# Minibinder design against a PilZ domain-containing protein

The target is a PilZ domain-containing protein from Acidobacteriota, possibly a single domain of it. The site spans several strands and neighbouring loops, with both aromatic and charged side chains.

Target sequence: MMKPDSEGGHFTTERRHNDRKKLIVDVRFEGGDATGIANTRDIGSGGFYMTTTAELTTGMPLVAKLTLGGRELRLDGVVAYTDPGHGVGVRFKDISDEDLNFLESALDLDA

Starting design, a helical minibinder of 80 residues: SLSLEEQKEIVFEEAKKEQYYYFVKELGVDVSRETFDKIFDKNLSWLLEYPYESIEDFIDILGDQAFSSEDRIIEEIKQQ

Predicted starting complex, target first:
């Protein structure tokens, strides 16, 4: 009767613990008419979450300049969600193999 | 066949359960399931009303936002 698969914990959030780091990374961003600076709360190969009060809209294209390992990395992204009063999630879009390799190396992500 | 709204609800409940066990078993947070569920819903249930195009997008966004909200949820649990 009971479905005890709950102890296995094999859903999407477990994958994030392997793919994301809780790192504060400086971000300079441009999206629509908005520009600003912020810090990430977490970042991974697929995107980041930053704290900001900027008026960003889900679906909005965004250019992010991230300072990692003493270098500035320029990535295109999209606002994936807005968390009112807290921040926004950004997904990287069309990241090149070179930029992805650098990002993964700078974040010390295992393959 | 399930509607997109029904699929989102199922995924949301599964993610909530997964996060509860992660909090308790991996992070050692001392919380009841009832209290955890209340705080999780308070912080994340707004995602259920967000217009996503597909269940795959919802799964990805929920996973990202649940991870990004962990510290905030832990802090709220400690205030109980």
């Amino acid at each position: 009767m009971m479905k005890p698969d709950s102890e296995g914990g094999h859903f999407t959030t477990e994958r994030r613990h392997n793919d994301r780091k809780k790192l504060i990374v400086d971000v300079r961003f441009e999206g629509g008419d908005a520009t600003g600076i912020a810090n990430t709360r977490d970042i991974g190969s697929g995107g980041f979450y930053m704290t900001t009060t900027a008026e960003l809209t889900t679906g909005m294209p965004l250019v992010a300049k991230l300072t990692l390992g003493g270098r500035e990395l320029r990535l295109d992204g999209v606002v994936a969600y807005t968390d009112p009063g807290h921040g926004v999630g950004v997904r990287f879009k069309d990241i090149s193999d070179e930029d992805l390799n650098f990002l993964e190396s700078a974040l010390d992500l295992d393959a | 066949s399930l509607s997109l709204e029904e699929q989102k609800e199922i995924v949301f409940e599964e993610a909530k359960k997964e996060q509860y066990y992660y909090f308790v078993k991996e992070l050692g947070v001392d919380v009841s399931r009832e209290t955890f569920d209340k705080i999780f819903d308070k912080n994340l249930s707004w995602l259920l009303e967000y217009p996503y195009e597909s269940i795959e997008d919802f799964i990805d966004i929920l996973g990202d936002q649940a991870f990004s909200s962990e510290d905030r949820i832990i802090e709220e649990i400690k205030q109980q």

All structures and outcomes here are computed, not measured, and each effect reflects how a modelled interface is rated. Target residues are labelled as such; all others belong to the binder.

Trial 1. For Y21D/V24T/K25N/I74K, predicted affinity declines. None of these positions on helices 1 and 3 holds a steady target contact before or after mutation, so the contacts do not explain the loss. The starting design is retained.

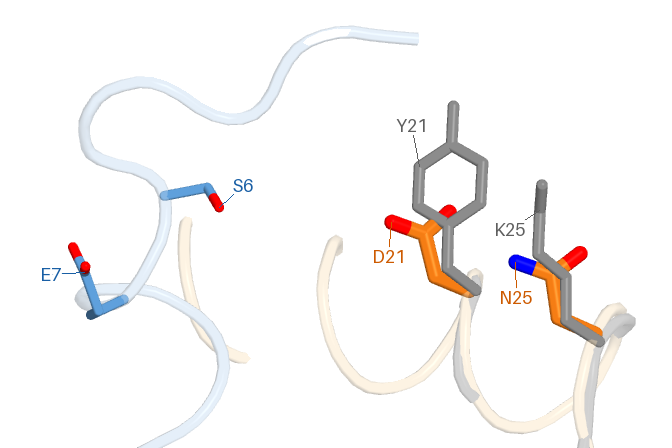
Y21D and K25N with target S6 and E7, showing old side chains in gray, new ones in orange and target residues in blue. Dashes in these pictures mark polar contacts in a single prediction; the description keeps to bonds found in a majority of the models.

Trial 2. D41N/Q65L/A66L gives a predicted affinity gain and becomes the best design so far. On helix 3, L65 gives up the glutamine's hydrogen bonds to target Y81 and D83 but still packs against both. N41 and L66 make no steady contact. Elsewhere, Y50 settles against target Y81, while packing on target T13, R16 and H17 is lost. Leucine may suit the tyrosine ring better than an amide does, although its contribution is not isolated.

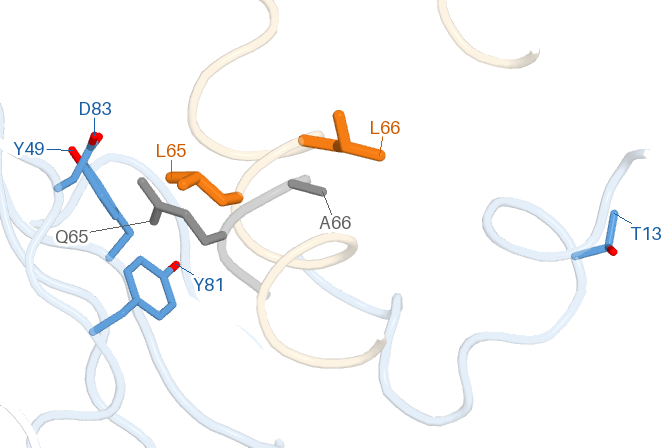
Q65L and A66L with target T13, Y49, Y81 and D83.

Trial 3. The binder bearing I10M/I55R/I59K/D60H is predicted to bind far more weakly than the best design so far. It cannot be placed reliably on the target. Beforehand, I59 on helix 3 rests against target F11, D60 grazes target R91, and I10 and I55 have no steady partner. A charge at the nonpolar contact of position 59 is one possible cause.

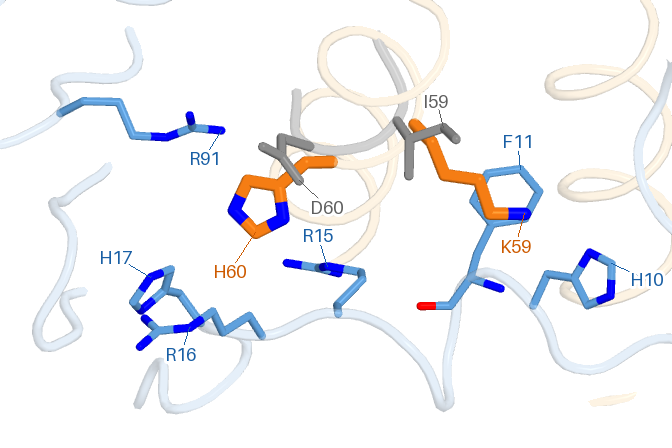
D60H and I59K, overlaid on the earlier design's pose, with target F11, R15, R16 and R91.

Trial 4. D64M is a large predicted setback. D64 on helix 3 forms salt bridges with target R20 and R91, and the variant has no dependable bound arrangement. Methionine cannot pair with arginine as a carboxylate does, which suggests that this basic patch needs a negative charge opposite it.

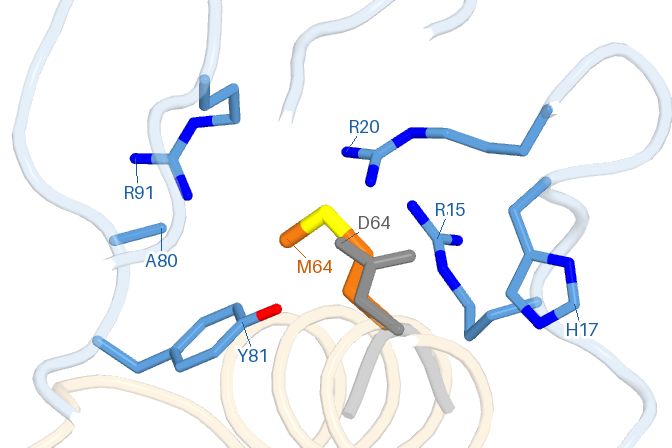
D64M with target R20, Y81 and R91.

Trial 5. N43Q reads as a loss in predicted affinity. Either amide at this helix 2 position only brushes target H86. L66 gains packing on target F11 and Y50 loses it on target Y81, but these indirect changes offer no clear explanation.

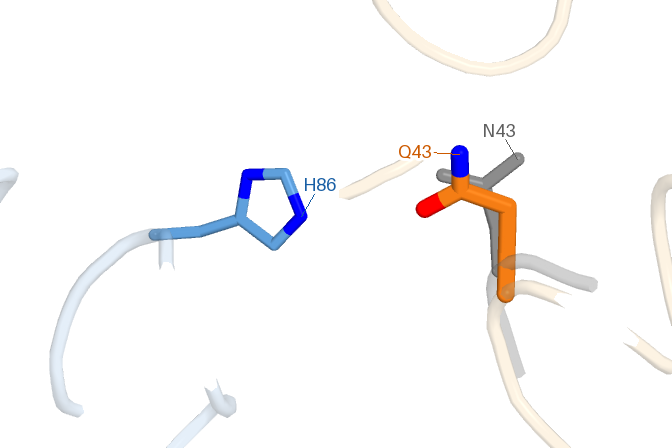
N43Q with target H86.

Trial 6. The F67V variant shows reduced predicted binding. F67 on helix 3 lies against target R20, K21, K22 and D42, whereas valine reaches only target R20 and D42. The broad ring probably covers the aliphatic parts of the lysines in a way that a short, branched side chain cannot.

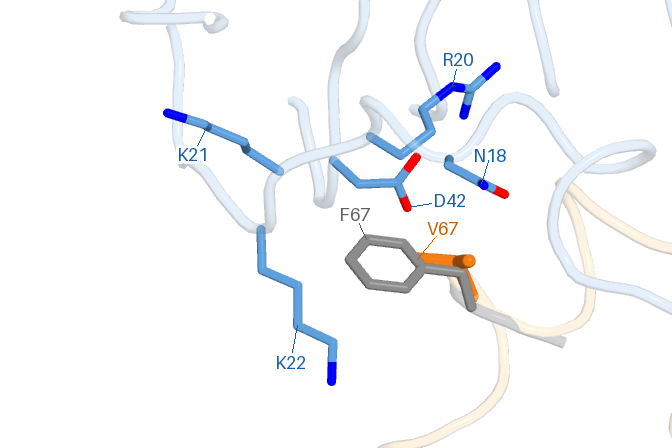
F67V with target R20, K21, K22 and D42.

Trial 7. For I10V/I55S/D60N/F67Y, modelled affinity declines. Y67 adds a hydrogen bond to the backbone of target R20 but loses target K21, and W46 no longer packs on target Y81. Position 60 trades a glancing contact with target R91 for one with target R15, while positions 10 and 55 remain unengaged. The new hydrogen bond apparently does not offset the other changes.

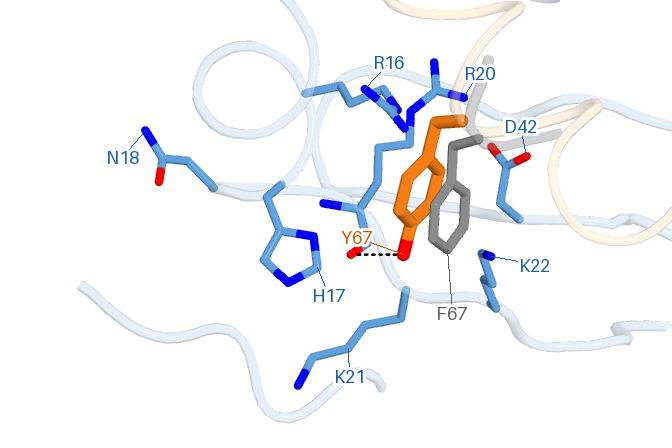
F67Y with target R20, K21, K22 and D42.

Trial 8. K25E/Y50M/F67Y gives a predicted affinity loss. The loop residue Y50 hydrogen-bonds to target T58 and the backbone of target T82, and packs against target T58 and Y81; methionine keeps none of this. Y67 again bonds to the backbone of target R20 and loses target K21. E25 has no steady partner, and L66 gains contact with target F11. This trial alone cannot assign the loss to any one mutation.

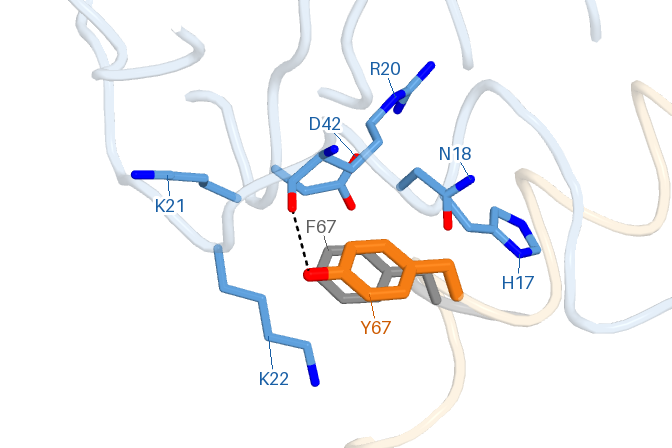
F67Y with target H17, N18, R20, K21, K22 and D42.

Trial 9. The binder bearing Q7W is expected to bind about as well as the best design so far. The tryptophan on helix 1 makes a new contact with target S6, while Y50 loses its packing on target Y81. These changes may cancel, or both may be minor. Q7 is retained.

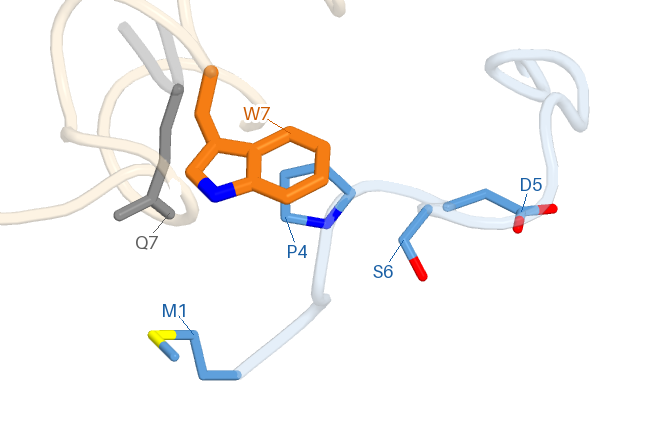
Q7W with target M1, P4, D5 and S6.

Trial 10. Y50Q/I61V/L65Q amounts to a large computed setback, with no reliable placement on the target. Y50, I61 and L65 all pack against target Y81 beforehand. Making them smaller or more polar at once plausibly dismantles the nonpolar cover around that ring, though their separate effects are unknown.

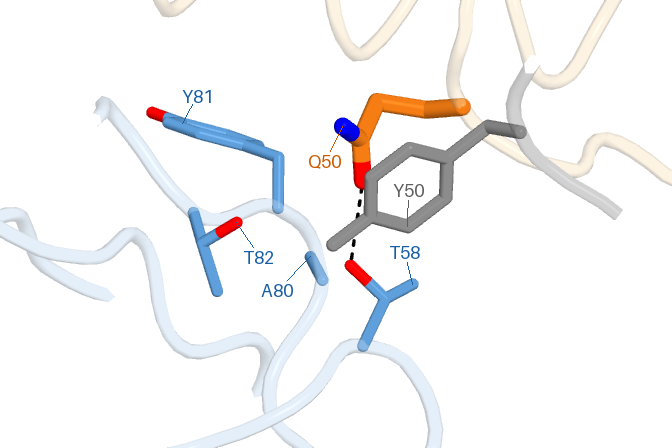
Y50Q with target T58, A80, Y81 and T82.

Trial 11. V11Y/I59K/L65F/R72A reads as a large loss in predicted affinity, and the bound geometry becomes uncertain. Beforehand, V11 and I59 pack on target F11, and L65 on target Y81 and D83. R72 forms a salt bridge with target D83 and leans on target H86. Crowding by the larger rings, loss of the salt bridge and the lysine shared with trial 3 could each contribute.

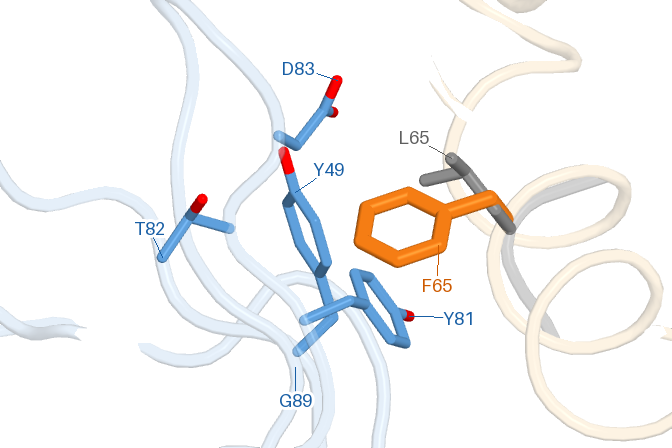
L65F, overlaid on the earlier design's pose, with target Y49, Y81, T82 and D83.

Trial 12. The F67Q variant shows sharply reduced predicted binding. With the ring that lay against target R20, K21, K22 and D42 gone, no trustworthy complex emerges. Taken with F67V, this suggests that the position needs both bulk and a nonpolar surface, and that a flexible amide is a poorer substitute than a small hydrophobic group.

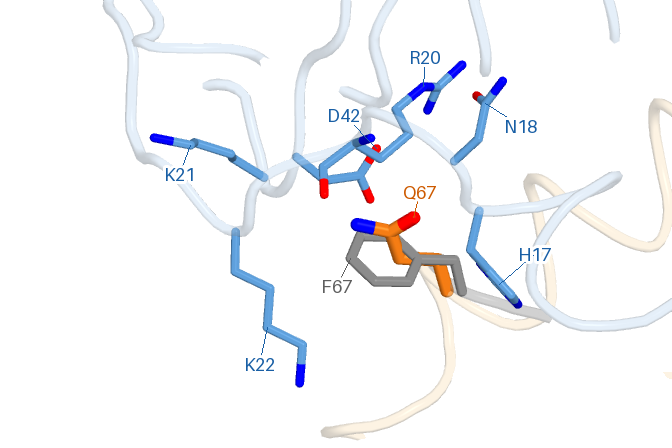
F67Q with target R20, K21, K22 and D42.

Trial 13. For I10F/E14D/E56I/D64A, predicted affinity declines steeply. A64 packs on target Y81 in place of the salt bridges to target R20 and R91. The binder shifts, and W46 and Y50 lose their packing on target Y81. The other mutated positions touch the target faintly at most. The result agrees with D64M in pointing to the carboxylate, although it is not isolated here.

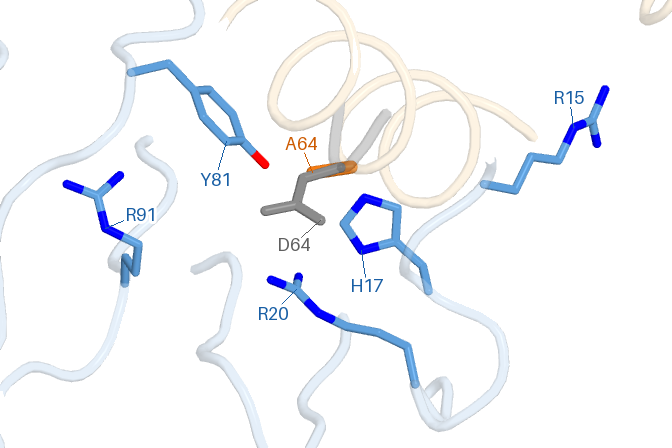
D64A with target R20, Y81 and R91.

Trial 14. I59V leaves predicted affinity about level. Valine preserves the contact with target F11, so a slightly smaller nonpolar side chain appears sufficient at this point on helix 3. The best design so far keeps I59.

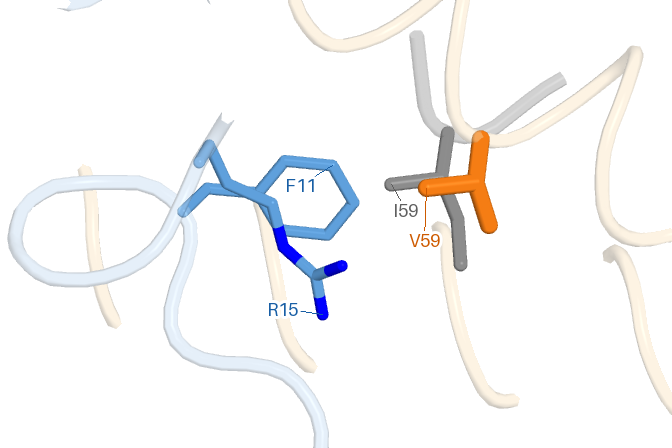
I59V with target F11 and R15.

Trial 15. The binder bearing Y50M is predicted to bind more tightly than the best design so far, and replaces it. Methionine gives up the tyrosine's contacts with target T58, Y81 and T82 and forms no steady ones of its own, so the contacts do not account for the gain. The loss in trial 8 therefore probably stems from K25E, F67Y or the combination.

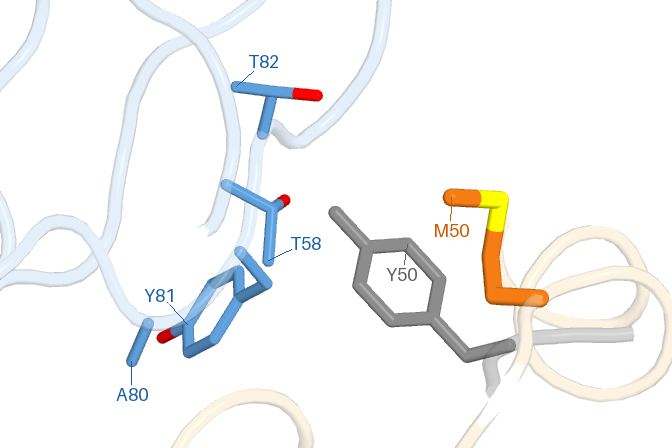
Y50M with target T58, A80, Y81 and T82.

Trial 16. K16R/K38I/P51E/Y52F is a predicted improvement and is carried forward. These positions, on helices 1 and 2 and in the loop before helix 3, have no steady target contact before or after. However, E18 now packs on target H10 and hydrogen-bonds to the backbone of target F11, and M50 reaches target Y81. The effect seems indirect, perhaps an adjustment of the loop or helices, and no single mutation can be credited.

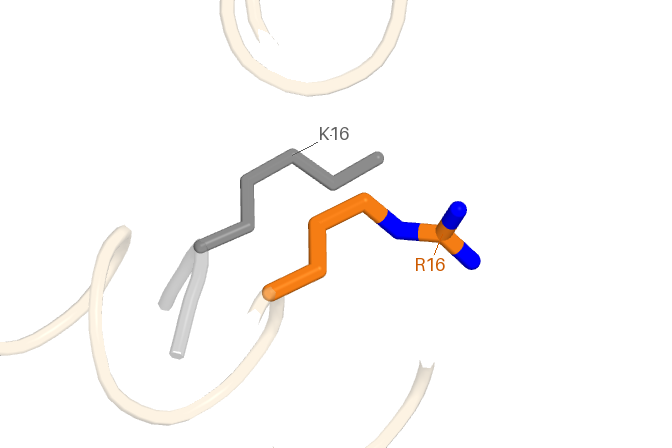
K16R, with no target residue near enough to be drawn.

Trial 17. I61P/L66R/D71K reads as a large loss in expected affinity, and the variant finds no well-defined position on the target. Beforehand, I61 packs on target Y81, L66 packs on target F11, and D71 forms a salt bridge with target K22. Proline may distort helix 3, arginine puts a charge at a nonpolar contact, and lysine may repel target K22. Any of these could be responsible.

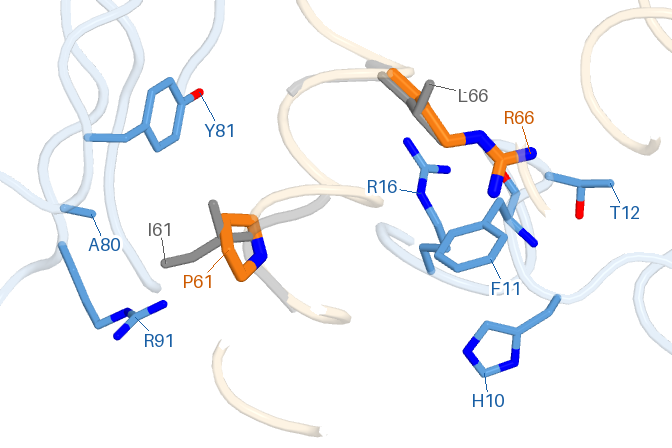
I61P and L66R, overlaid on the earlier design's pose, with target H10, F11, Y81 and R91.

The best design overall comes from trial 16. It carries K16R/K38I/D41N/Y50M/P51E/Y52F/Q65L/A66L, has a confidently modelled interface, and is predicted to bind far better than the starting design.

Final sequence: SLSLEEQKEIVFEEARKEQYYYFVKELGVDVSRETFDIIFNKNLSWLLEMEFESIEDFIDILGDLLFSSEDRIIEEIKQQ

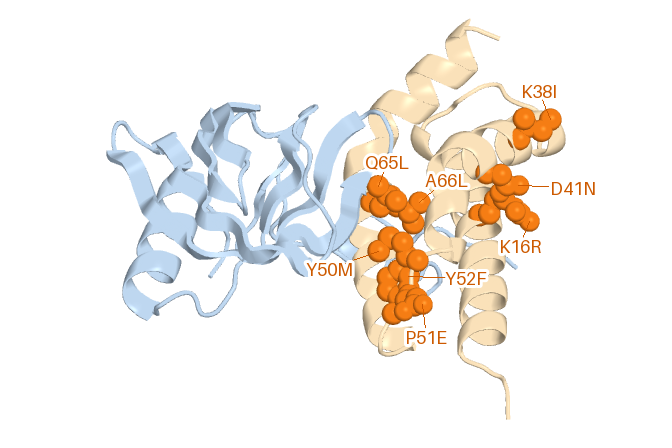
The final complex, with the target in pale blue, the binder in pale orange and side chains that differ from the start as orange spheres.

The predictions favor a binder that covers the site's aromatic residues with nonpolar side chains, mainly from helix 3. W46, M50, I61 and L65 surround target Y81, while V11, A15, I59, L62 and L66 gather on target F11, with valine serving about equally at position 59. Single mutations support an acidic residue at 64 facing target R20, phenylalanine at 67 against target R20, K21 and K22, methionine over tyrosine at 50, and asparagine over glutamine at 43.

The favored design also complements the target's polar groups: D57 pairs with target R91, E70 and D71 with target K22, and R72 with target D83, while S68 hydrogen-bonds to target D42 and E18 to the backbone of target H10 and F11. None of these is tested alone. The predictions disfavor removing the charge at 64 or placing a smaller or more polar residue at 67. Combined mutations suggest, less firmly, avoiding positive charges beside target F11, thinner nonpolar packing around target Y81, and proline within helix 3.